The starting design is a 91-residue minibinder set against the protein component of ribonuclease P from an unclassified gammaproteobacterium.

Target sequence: MLYKFQPYRRLKKNKDFRSVLSKSQKVSQAYLLAVYQTNDRPNARLGVAVSKRVAKLAVARNRIKRVIRESFRLSQNQLPTIDIVVIVRSEGGNADKKRLRETIDKLWKKLTVPLQLP

Starting binder sequence: MEESIKESVKVFKEMLDVLKDLIKELSSKEGKSFRKDFKQLKKAYKELVKGGGLEEDLEVLLQILYNLLMAVIQYGQRQRRRKRRRRRRRQ

The two are predicted to dock like this:
Amino acid sequence: MLYKFQPYRRLKKNKDFRSVLSKSQKVSQAYLLAVYQTNDRPNARLGVAVSKRVAKLAVARNRIKRVIRESFRLSQNQLPTIDIVVIVRSEGGNADKKRLRETIDKLWKKLTVPLQLP
Amino acid sequence: MEESIKESVKVFKEMLDVLKDLIKELSSKEGKSFRKDFKQLKKAYKELVKGGGLEEDLEVLLQILYNLLMAVIQYGQRQRRRKRRRRRRRQ
Repeated sequence: MLYKFQPYRRLKKNKDFRSVLSKSQKVSQAYLLAVYQTNDRPNARLGVAVSKRVAKLAVARNRIKRVIRESFRLSQNQLPTIDIVVIVRSEGGNADKKRLRETIDKLWKKLTVPLQLP
Repeated sequence: MEESIKESVKVFKEMLDVLKDLIKELSSKEGKSFRKDFKQLKKAYKELVKGGGLEEDLEVLLQILYNLLMAVIQYGQRQRRRKRRRRRRRQ
């Protein structure tokens, strides 16, 4: 089932924008940005995005995505049920594999709040 | 407060840049719908900035952008699965 884009026009006309806003949250760790919100599924889901501006070569972008996906797979059971988009900023285009793994692992820890979640 | 708005604009532009690249990789027919939504989002952003946009309105655009980005990512994942299934049936 494809996710269908909700019409921007309906939200723009709603004078209670604030009541619809703020479902997504943002957290950063170095050159990684996670934008996320809670989902109604039994597990976390990941989208990884690396623009051509960050890494020109497709092989470089795929290497970055693979490191992030592998780390996510190992941490998934410890994460809340959130839909996460991880965006790699400019400095991440040249990050080596080990540093990237350390950075993404630290990012997951910011999302893992085992004793403070309601 | 001014730092919070600057960070939100930066996040928006980064997400928009990524979305542009992802949409370019879609097939022409299904990509058309996403490209239309992308253009509408860019137009709304330009109108917000031109009109002295408020932080609250930018957060609405961020939410819409996030939803669209997730939709494009999930669509691309499903298209790869469909292509692999068709190749197996043909072989």

None of these binders has been made or assayed, so all structures and outcomes are computed predictions.

The binder's first helix lies across the target's strands, with Val11, Met15 and Val18 supplying nonpolar contact. Nearby, Glu7 and Glu14 pair with target Arg89, and Asp17 with target Arg53. The second helix rests against target Phe5 and Tyr8. On the third helix, Gln63 hydrogen-bonds to target Ser24 and Gln37, while Tyr66, Leu69, Met70 and Ile73 gather around target Val85.

Each variant is made from, and compared with, the best design so far, called the parent sequence. Residues belong to the binder unless identified as the target's.

The swap p.Met70Gln brings a large predicted loss of affinity. Methionine lies against target Asp83 and Val85, whereas the glutamine variant cannot be placed on the target with confidence. The two side chains have similar reach, so the likely difficulty is a polar amide giving up water to sit beside a valine.

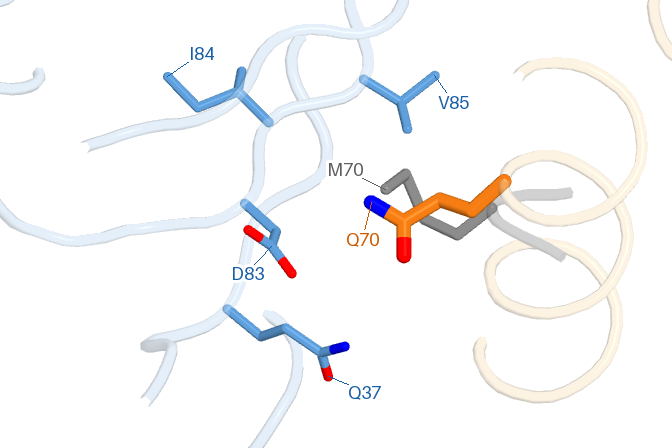
The site of p.Met70Gln, with the old side chain gray, the new one orange, and target Gln37, Asp83, Ile84 and Val85 blue. These views use one predicted model apiece and draw its polar contacts as dashes; the description keeps to bonds found in a majority of the models.

With p.Asp17Trp + p.Val18Met, predicted affinity falls sharply. In the parent sequence, Asp17 hydrogen-bonds to target Ser51 alongside its salt bridge, and Val18 fits against target Ala49 and Ser51. No reliable binding arrangement emerges for the variant. Lost polar contacts and added bulk are both plausible causes, and the swaps cannot be judged separately.

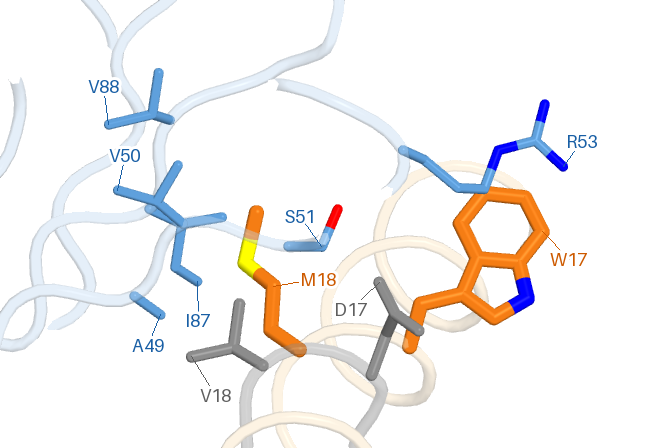
The swaps p.Asp17Trp + p.Val18Met beside target Ala49, Ser51, Arg53 and Ile87.

A large predicted loss follows p.Glu14Ser + p.Gln77Asn. Glu14 both leans on target Arg89 and pairs with its charge, while Gln77, on the third helix, only grazes target Leu46. The variant's placement is uncertain. A short, neutral serine cannot keep the salt bridge, although shortening residue 77 may also contribute.

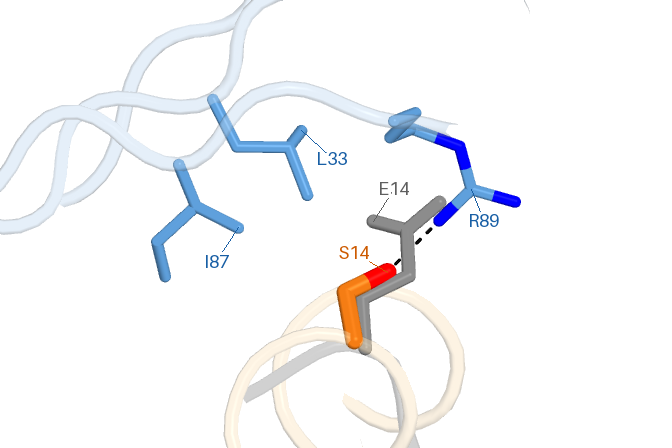
The p.Glu14Ser swap with target Leu33, Ile87 and Arg89.

For p.Val11Ile + p.Gln40Glu, predicted affinity rises, and this variant becomes the parent sequence. Isoleucine meets target Lys26 and Leu33, as valine does, with a little more nonpolar surface. Residue 40, on the second helix, goes from having no steady partner to brushing target Pro7. Elsewhere, Gln63 gains contact with target Ser22, and Glu56 loses a salt bridge to target Arg18. Fuller packing or extra negative charge near a basic target could explain the gain, but neither swap is tried alone.

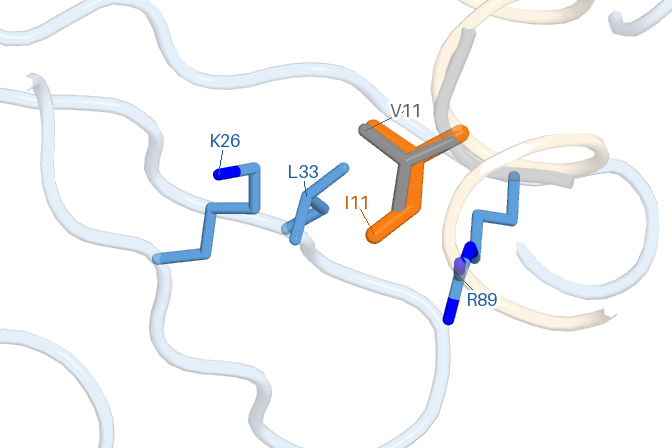
The p.Val11Ile swap among target Lys26, Leu33 and Arg89.

The variant p.Asp21Ser shows a steep fall in predicted affinity. Asp21, on the first helix, rests against target Lys52 and hydrogen-bonds to its backbone. Serine touches target Ser51 instead, the binder shifts, and Leu61 leaves target Tyr8. The aspartate's hold on this loop probably helps to position the whole binder.

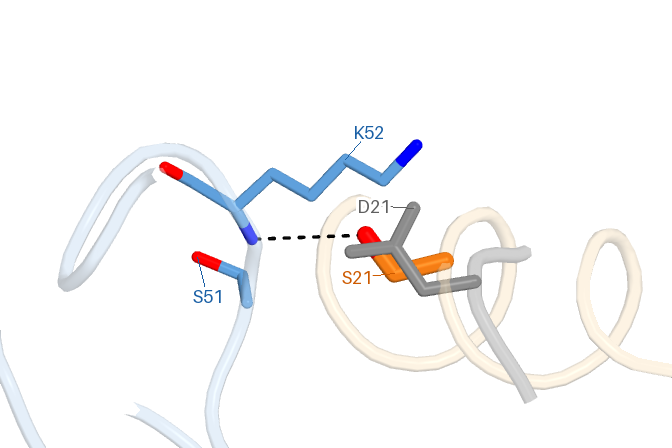
The p.Asp21Ser swap next to target Ser51 and Lys52.

Combining p.Leu62Gly + p.Met70Glu produces a large predicted loss. In the parent sequence, Leu62 only skims target Lys26, while Met70 covers target Asp83 and Val85. The variant yields no dependable complex. Glutamate would bring a negative charge beside that aspartate, and glycine may loosen the third helix, so either swap could be responsible.

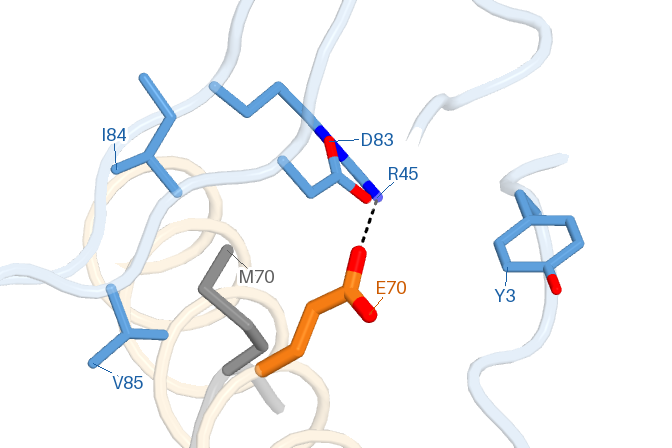
The p.Met70Glu swap with target Tyr3, Arg45, Asp83 and Val85.

Predicted affinity falls with p.Gln63Asn. Asparagine preserves the hydrogen bonds to the target loop at Ser22 and Ser24 but lacks the one to target Gln37. Being a methylene shorter, it apparently cannot span both loop and strand. New salt bridges, from Glu47 to target Arg9 and Asp57 to target Lys12, do not compensate, and Lys20 comes near the like charge of target Arg53.

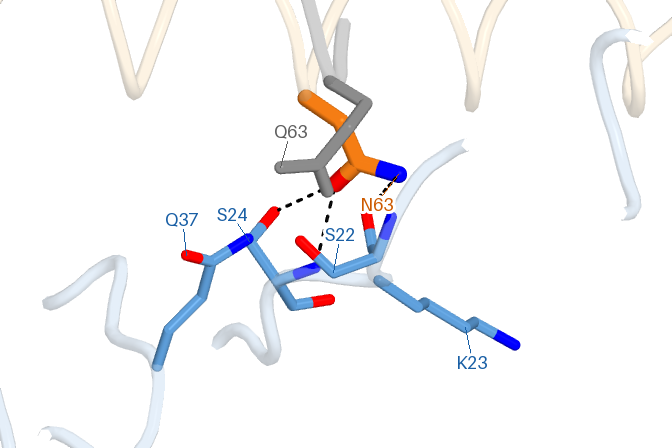
The p.Gln63Asn swap beside target Ser22, Lys23, Ser24 and Gln37.

The swap p.Leu62Glu leaves predicted affinity about level and is not kept. Glutamate turns a marginal contact with target Lys26 into a salt bridge, but Glu59 loses its own bridge to that lysine. One acidic partner seems simply to replace another.

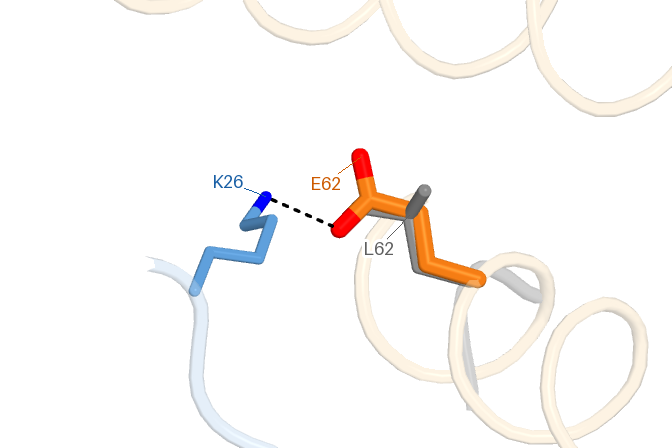
The p.Leu62Glu swap and target Lys26.

Further along the third helix, p.Gln74Asp gives a predicted loss. Glutamine makes only glancing contact with target Arg45 and Asp83, whereas aspartate forms a salt bridge with that arginine. The added contact does not explain the result, though repulsion from target Asp83 or aspartate's poor helix-forming tendency might outweigh it.

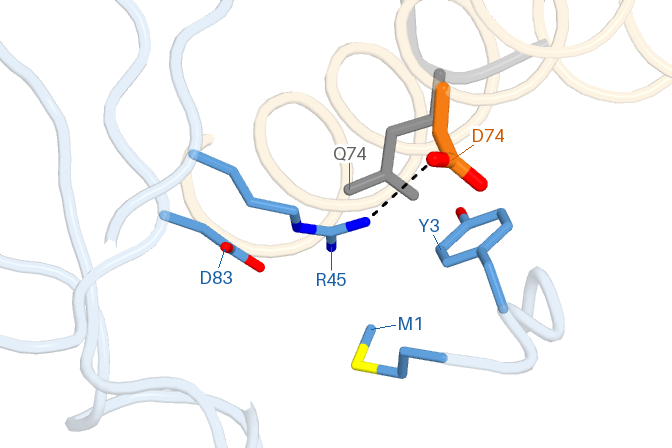
The p.Gln74Asp swap with target Met1, Tyr3, Arg45 and Asp83.

In p.Asp17Glu + p.Asn67His, predicted affinity falls heavily. Residue 17 trades its hydrogen bond to target Ser51 for contact with target Arg53, and residue 67, on the third helix, moves from the edge of target Gln37 onto target Val20. The binder repositions, gaining salt bridges elsewhere but losing Leu61's contact with target Tyr8 and Gln63's bond to the backbone of target Ser24. Either larger side chain could be disturbing the fit.

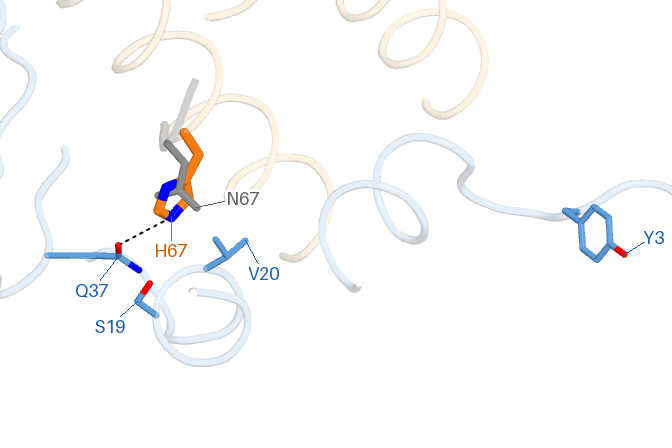
The p.Asn67His swap near target Tyr3, Ser19, Val20 and Gln37.

The single swap p.Asn67Val results in a predicted loss. A faint contact with target Gln37 gives way to a faint one with target Val20. As the binder shifts, Ile11, Leu61 and Gln63 draw away from target Lys26, Tyr8 and Ser22, respectively. Asn67 may matter more for the seating it allows than for what it touches.

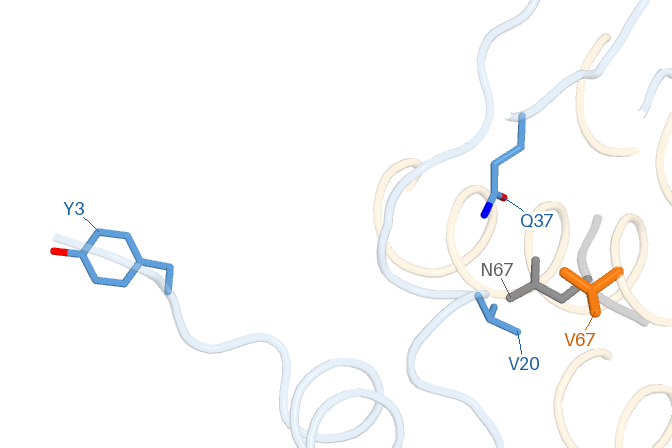
The p.Asn67Val swap near target Tyr3, Val20 and Gln37.

With p.Met70Leu comes a predicted gain, and the swap joins the parent sequence. Leucine meets the same target residues as methionine, Asp83 and Val85, so the contacts alone do not explain the difference. It is nonpolar, unlike glutamine and glutamate, and less flexible than methionine, so it may fill the site at a smaller cost in conformational freedom.

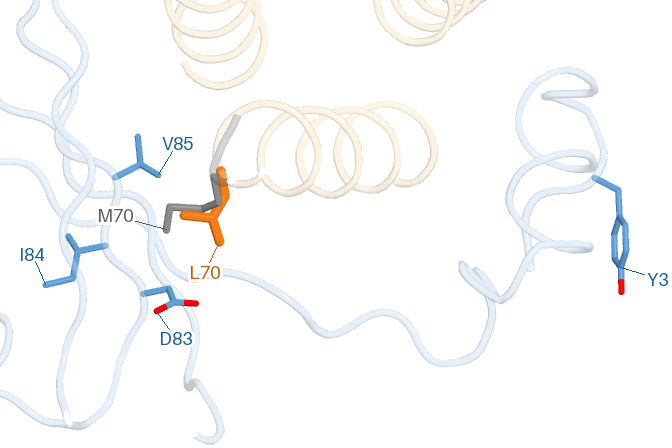
The p.Met70Leu swap with target Tyr3, Asp83, Ile84 and Val85.

For p.Gln63Arg, the predicted loss is large. Arginine keeps contact with target Leu21 but makes none of glutamine's hydrogen bonds to target Ser24 and Gln37. Ile11 also parts from target Lys26, and Leu69 from target Val85. Together with the asparagine variant, this suggests that the site needs both glutamine's length and an amide's ability to donate and accept hydrogen bonds.

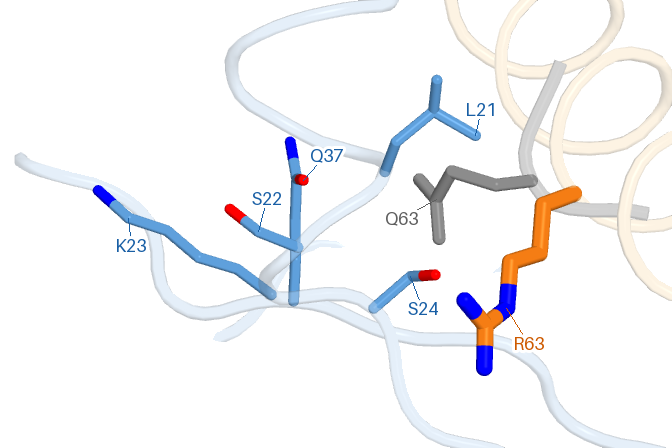
The p.Gln63Arg swap beside target Leu21, Ser22, Ser24 and Gln37.

Predicted affinity hardly moves with p.Ile64Phe, and the parent sequence stands. Isoleucine, on the third helix, touches target Tyr8, while the phenyl ring also reaches target Leu11 and Phe17. The binder shifts, bringing Leu61 against target Phe17 as well. The cost of accommodating the ring may cancel the value of its wider contact.

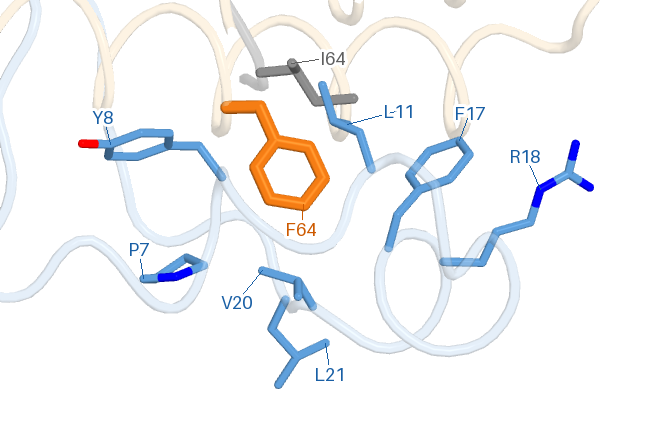
The p.Ile64Phe swap among target Tyr8, Leu11 and Phe17.

The pair p.Ile64Phe + p.Gln77Glu carries a large predicted loss. The binder shifts, and the ring adds target Phe5 and Leu11 to the contact with target Tyr8. Gln77, which in the current parent sequence hydrogen-bonds to the backbone of target Leu46, becomes a glutamate that scarcely reaches it. Since phenylalanine alone is about neutral, suspicion falls on Glu77, by itself or in combination with the ring.

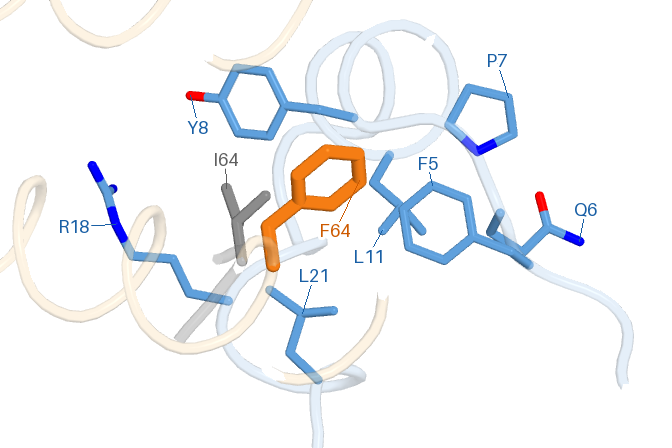
The p.Ile64Phe swap among target Phe5, Tyr8 and Leu11.

Back on the first helix, p.Glu14Asp makes no appreciable difference to predicted affinity and is not carried forward. Aspartate retains the salt bridge to target Arg89 without lying against it as glutamate does, and Ile64 loses touch with target Tyr8. Charge appears to count for more than length here.

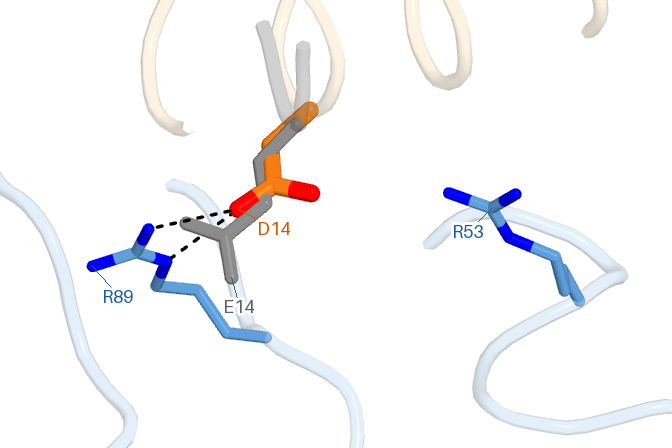
The p.Glu14Asp swap with target Arg53 and Arg89.

Under p.Ile64Phe + p.Ile73Val, predicted affinity falls steeply. The ring leaves target Tyr8 for target Phe17 and Leu21, while residue 73 keeps target Val85 but loses target Gly47. The first helix also changes partners, with Ile11 leaving target Lys26 and Leu33. Isoleucine's extra carbon may fill the space over the target's glycine, though the valine is seen only in company with the ring.

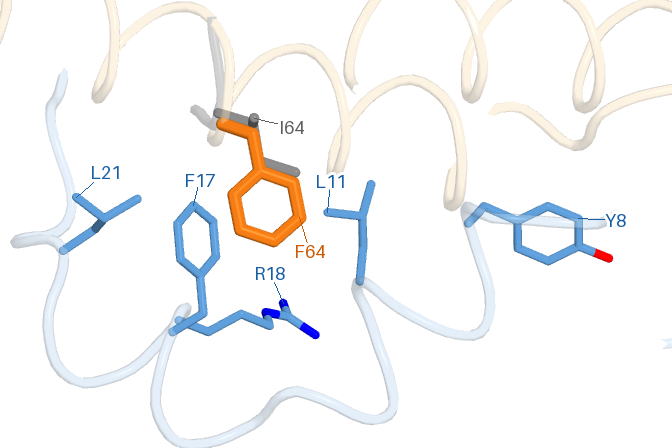
The p.Ile64Phe swap with target Tyr8, Phe17 and Leu21.

The variant p.Asp21Ala + p.Leu62Tyr registers a large predicted loss. Tyrosine spreads over target Ser24, Lys26 and Val35, well beyond leucine's light touch, but alanine gives up the backbone bond to target Lys52 and finds no lasting partner. The binder moves, separating Val18 from target Ser51 and Ile73 from target Val85. The resemblance to p.Asp21Ser points to the missing aspartate, without clearing the tyrosine.

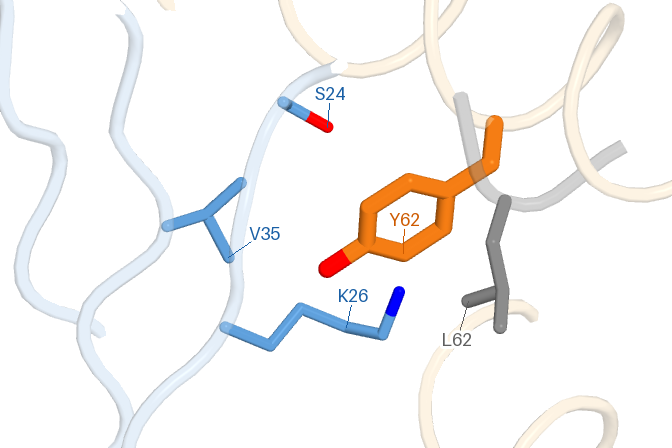
The p.Leu62Tyr swap beside target Ser24, Lys26 and Val35.

On its own, p.Gln77Glu makes predicted affinity fall. The hydrogen bond to the backbone of target Leu46 disappears, and the binder shifts, with Ala71 meeting target Tyr3. A likely reason is that glutamine can donate a hydrogen bond to a backbone carbonyl, which charged glutamate cannot. The predicted loss is smaller than with p.Ile64Phe alongside, suggesting that a swap tolerated alone can become costly once another contact is gone.

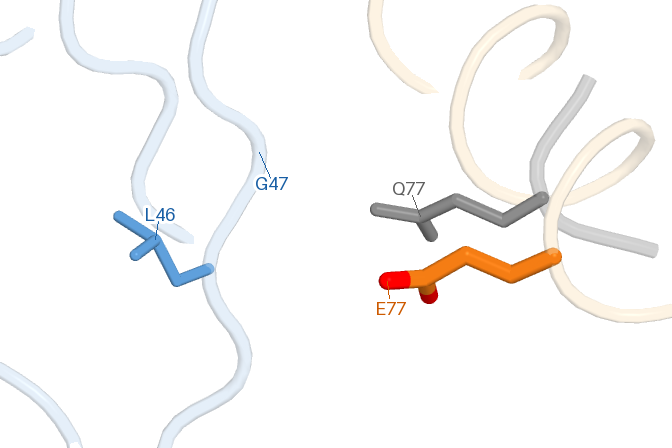
The p.Gln77Glu swap next to target Leu46 and Gly47.

The best design overall is p.Val11Ile + p.Gln40Glu + p.Met70Leu, a large predicted gain over the start. Its interface is modelled with confidence and includes a salt bridge from Glu40 to target Arg10.

Final binder sequence: MEESIKESVKIFKEMLDVLKDLIKELSSKEGKSFRKDFKELKKAYKELVKGGGLEEDLEVLLQILYNLLLAVIQYGQRQRRRKRRRRRRRQ

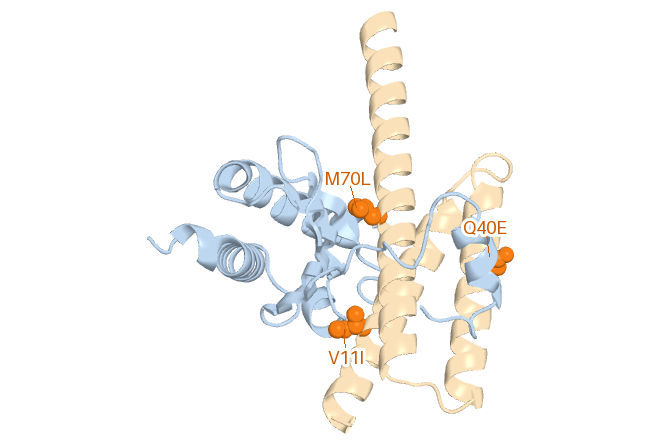
The final complex, with the target pale blue, the binder pale orange, and the side chains changed by p.Val11Ile + p.Gln40Glu + p.Met70Leu as orange spheres.

Against this target, the predictions favor closely fitted nonpolar side chains over the strands. Ile11, Met15 and Val18 provide them on the first helix, and Tyr66, Leu69, Leu70 and Ile73 surround target Val85 from the third. Leucine is the best residue tried at position 70, and isoleucine is the safer choice at 73.

Around that core, the predictions favor polar groups of a particular length and kind: Asp21 for the backbone of target Lys52, Gln63 between target Ser24 and Gln37, and Gln77 for the backbone of target Leu46. Either acidic residue serves at position 14, opposite target Arg89. Asn67 is worth keeping, as are Asp17 and Glu40, although the evidence for these last two comes only from paired swaps.

The changes to avoid are polar residues at position 70, altered length or chemistry at the hydrogen-bonding positions, and swaps that push the binder off its existing contacts. An added salt bridge at 62 or 74, or an aromatic ring at 64, brings no predicted gain, so a new contact should always be weighed against what it displaces.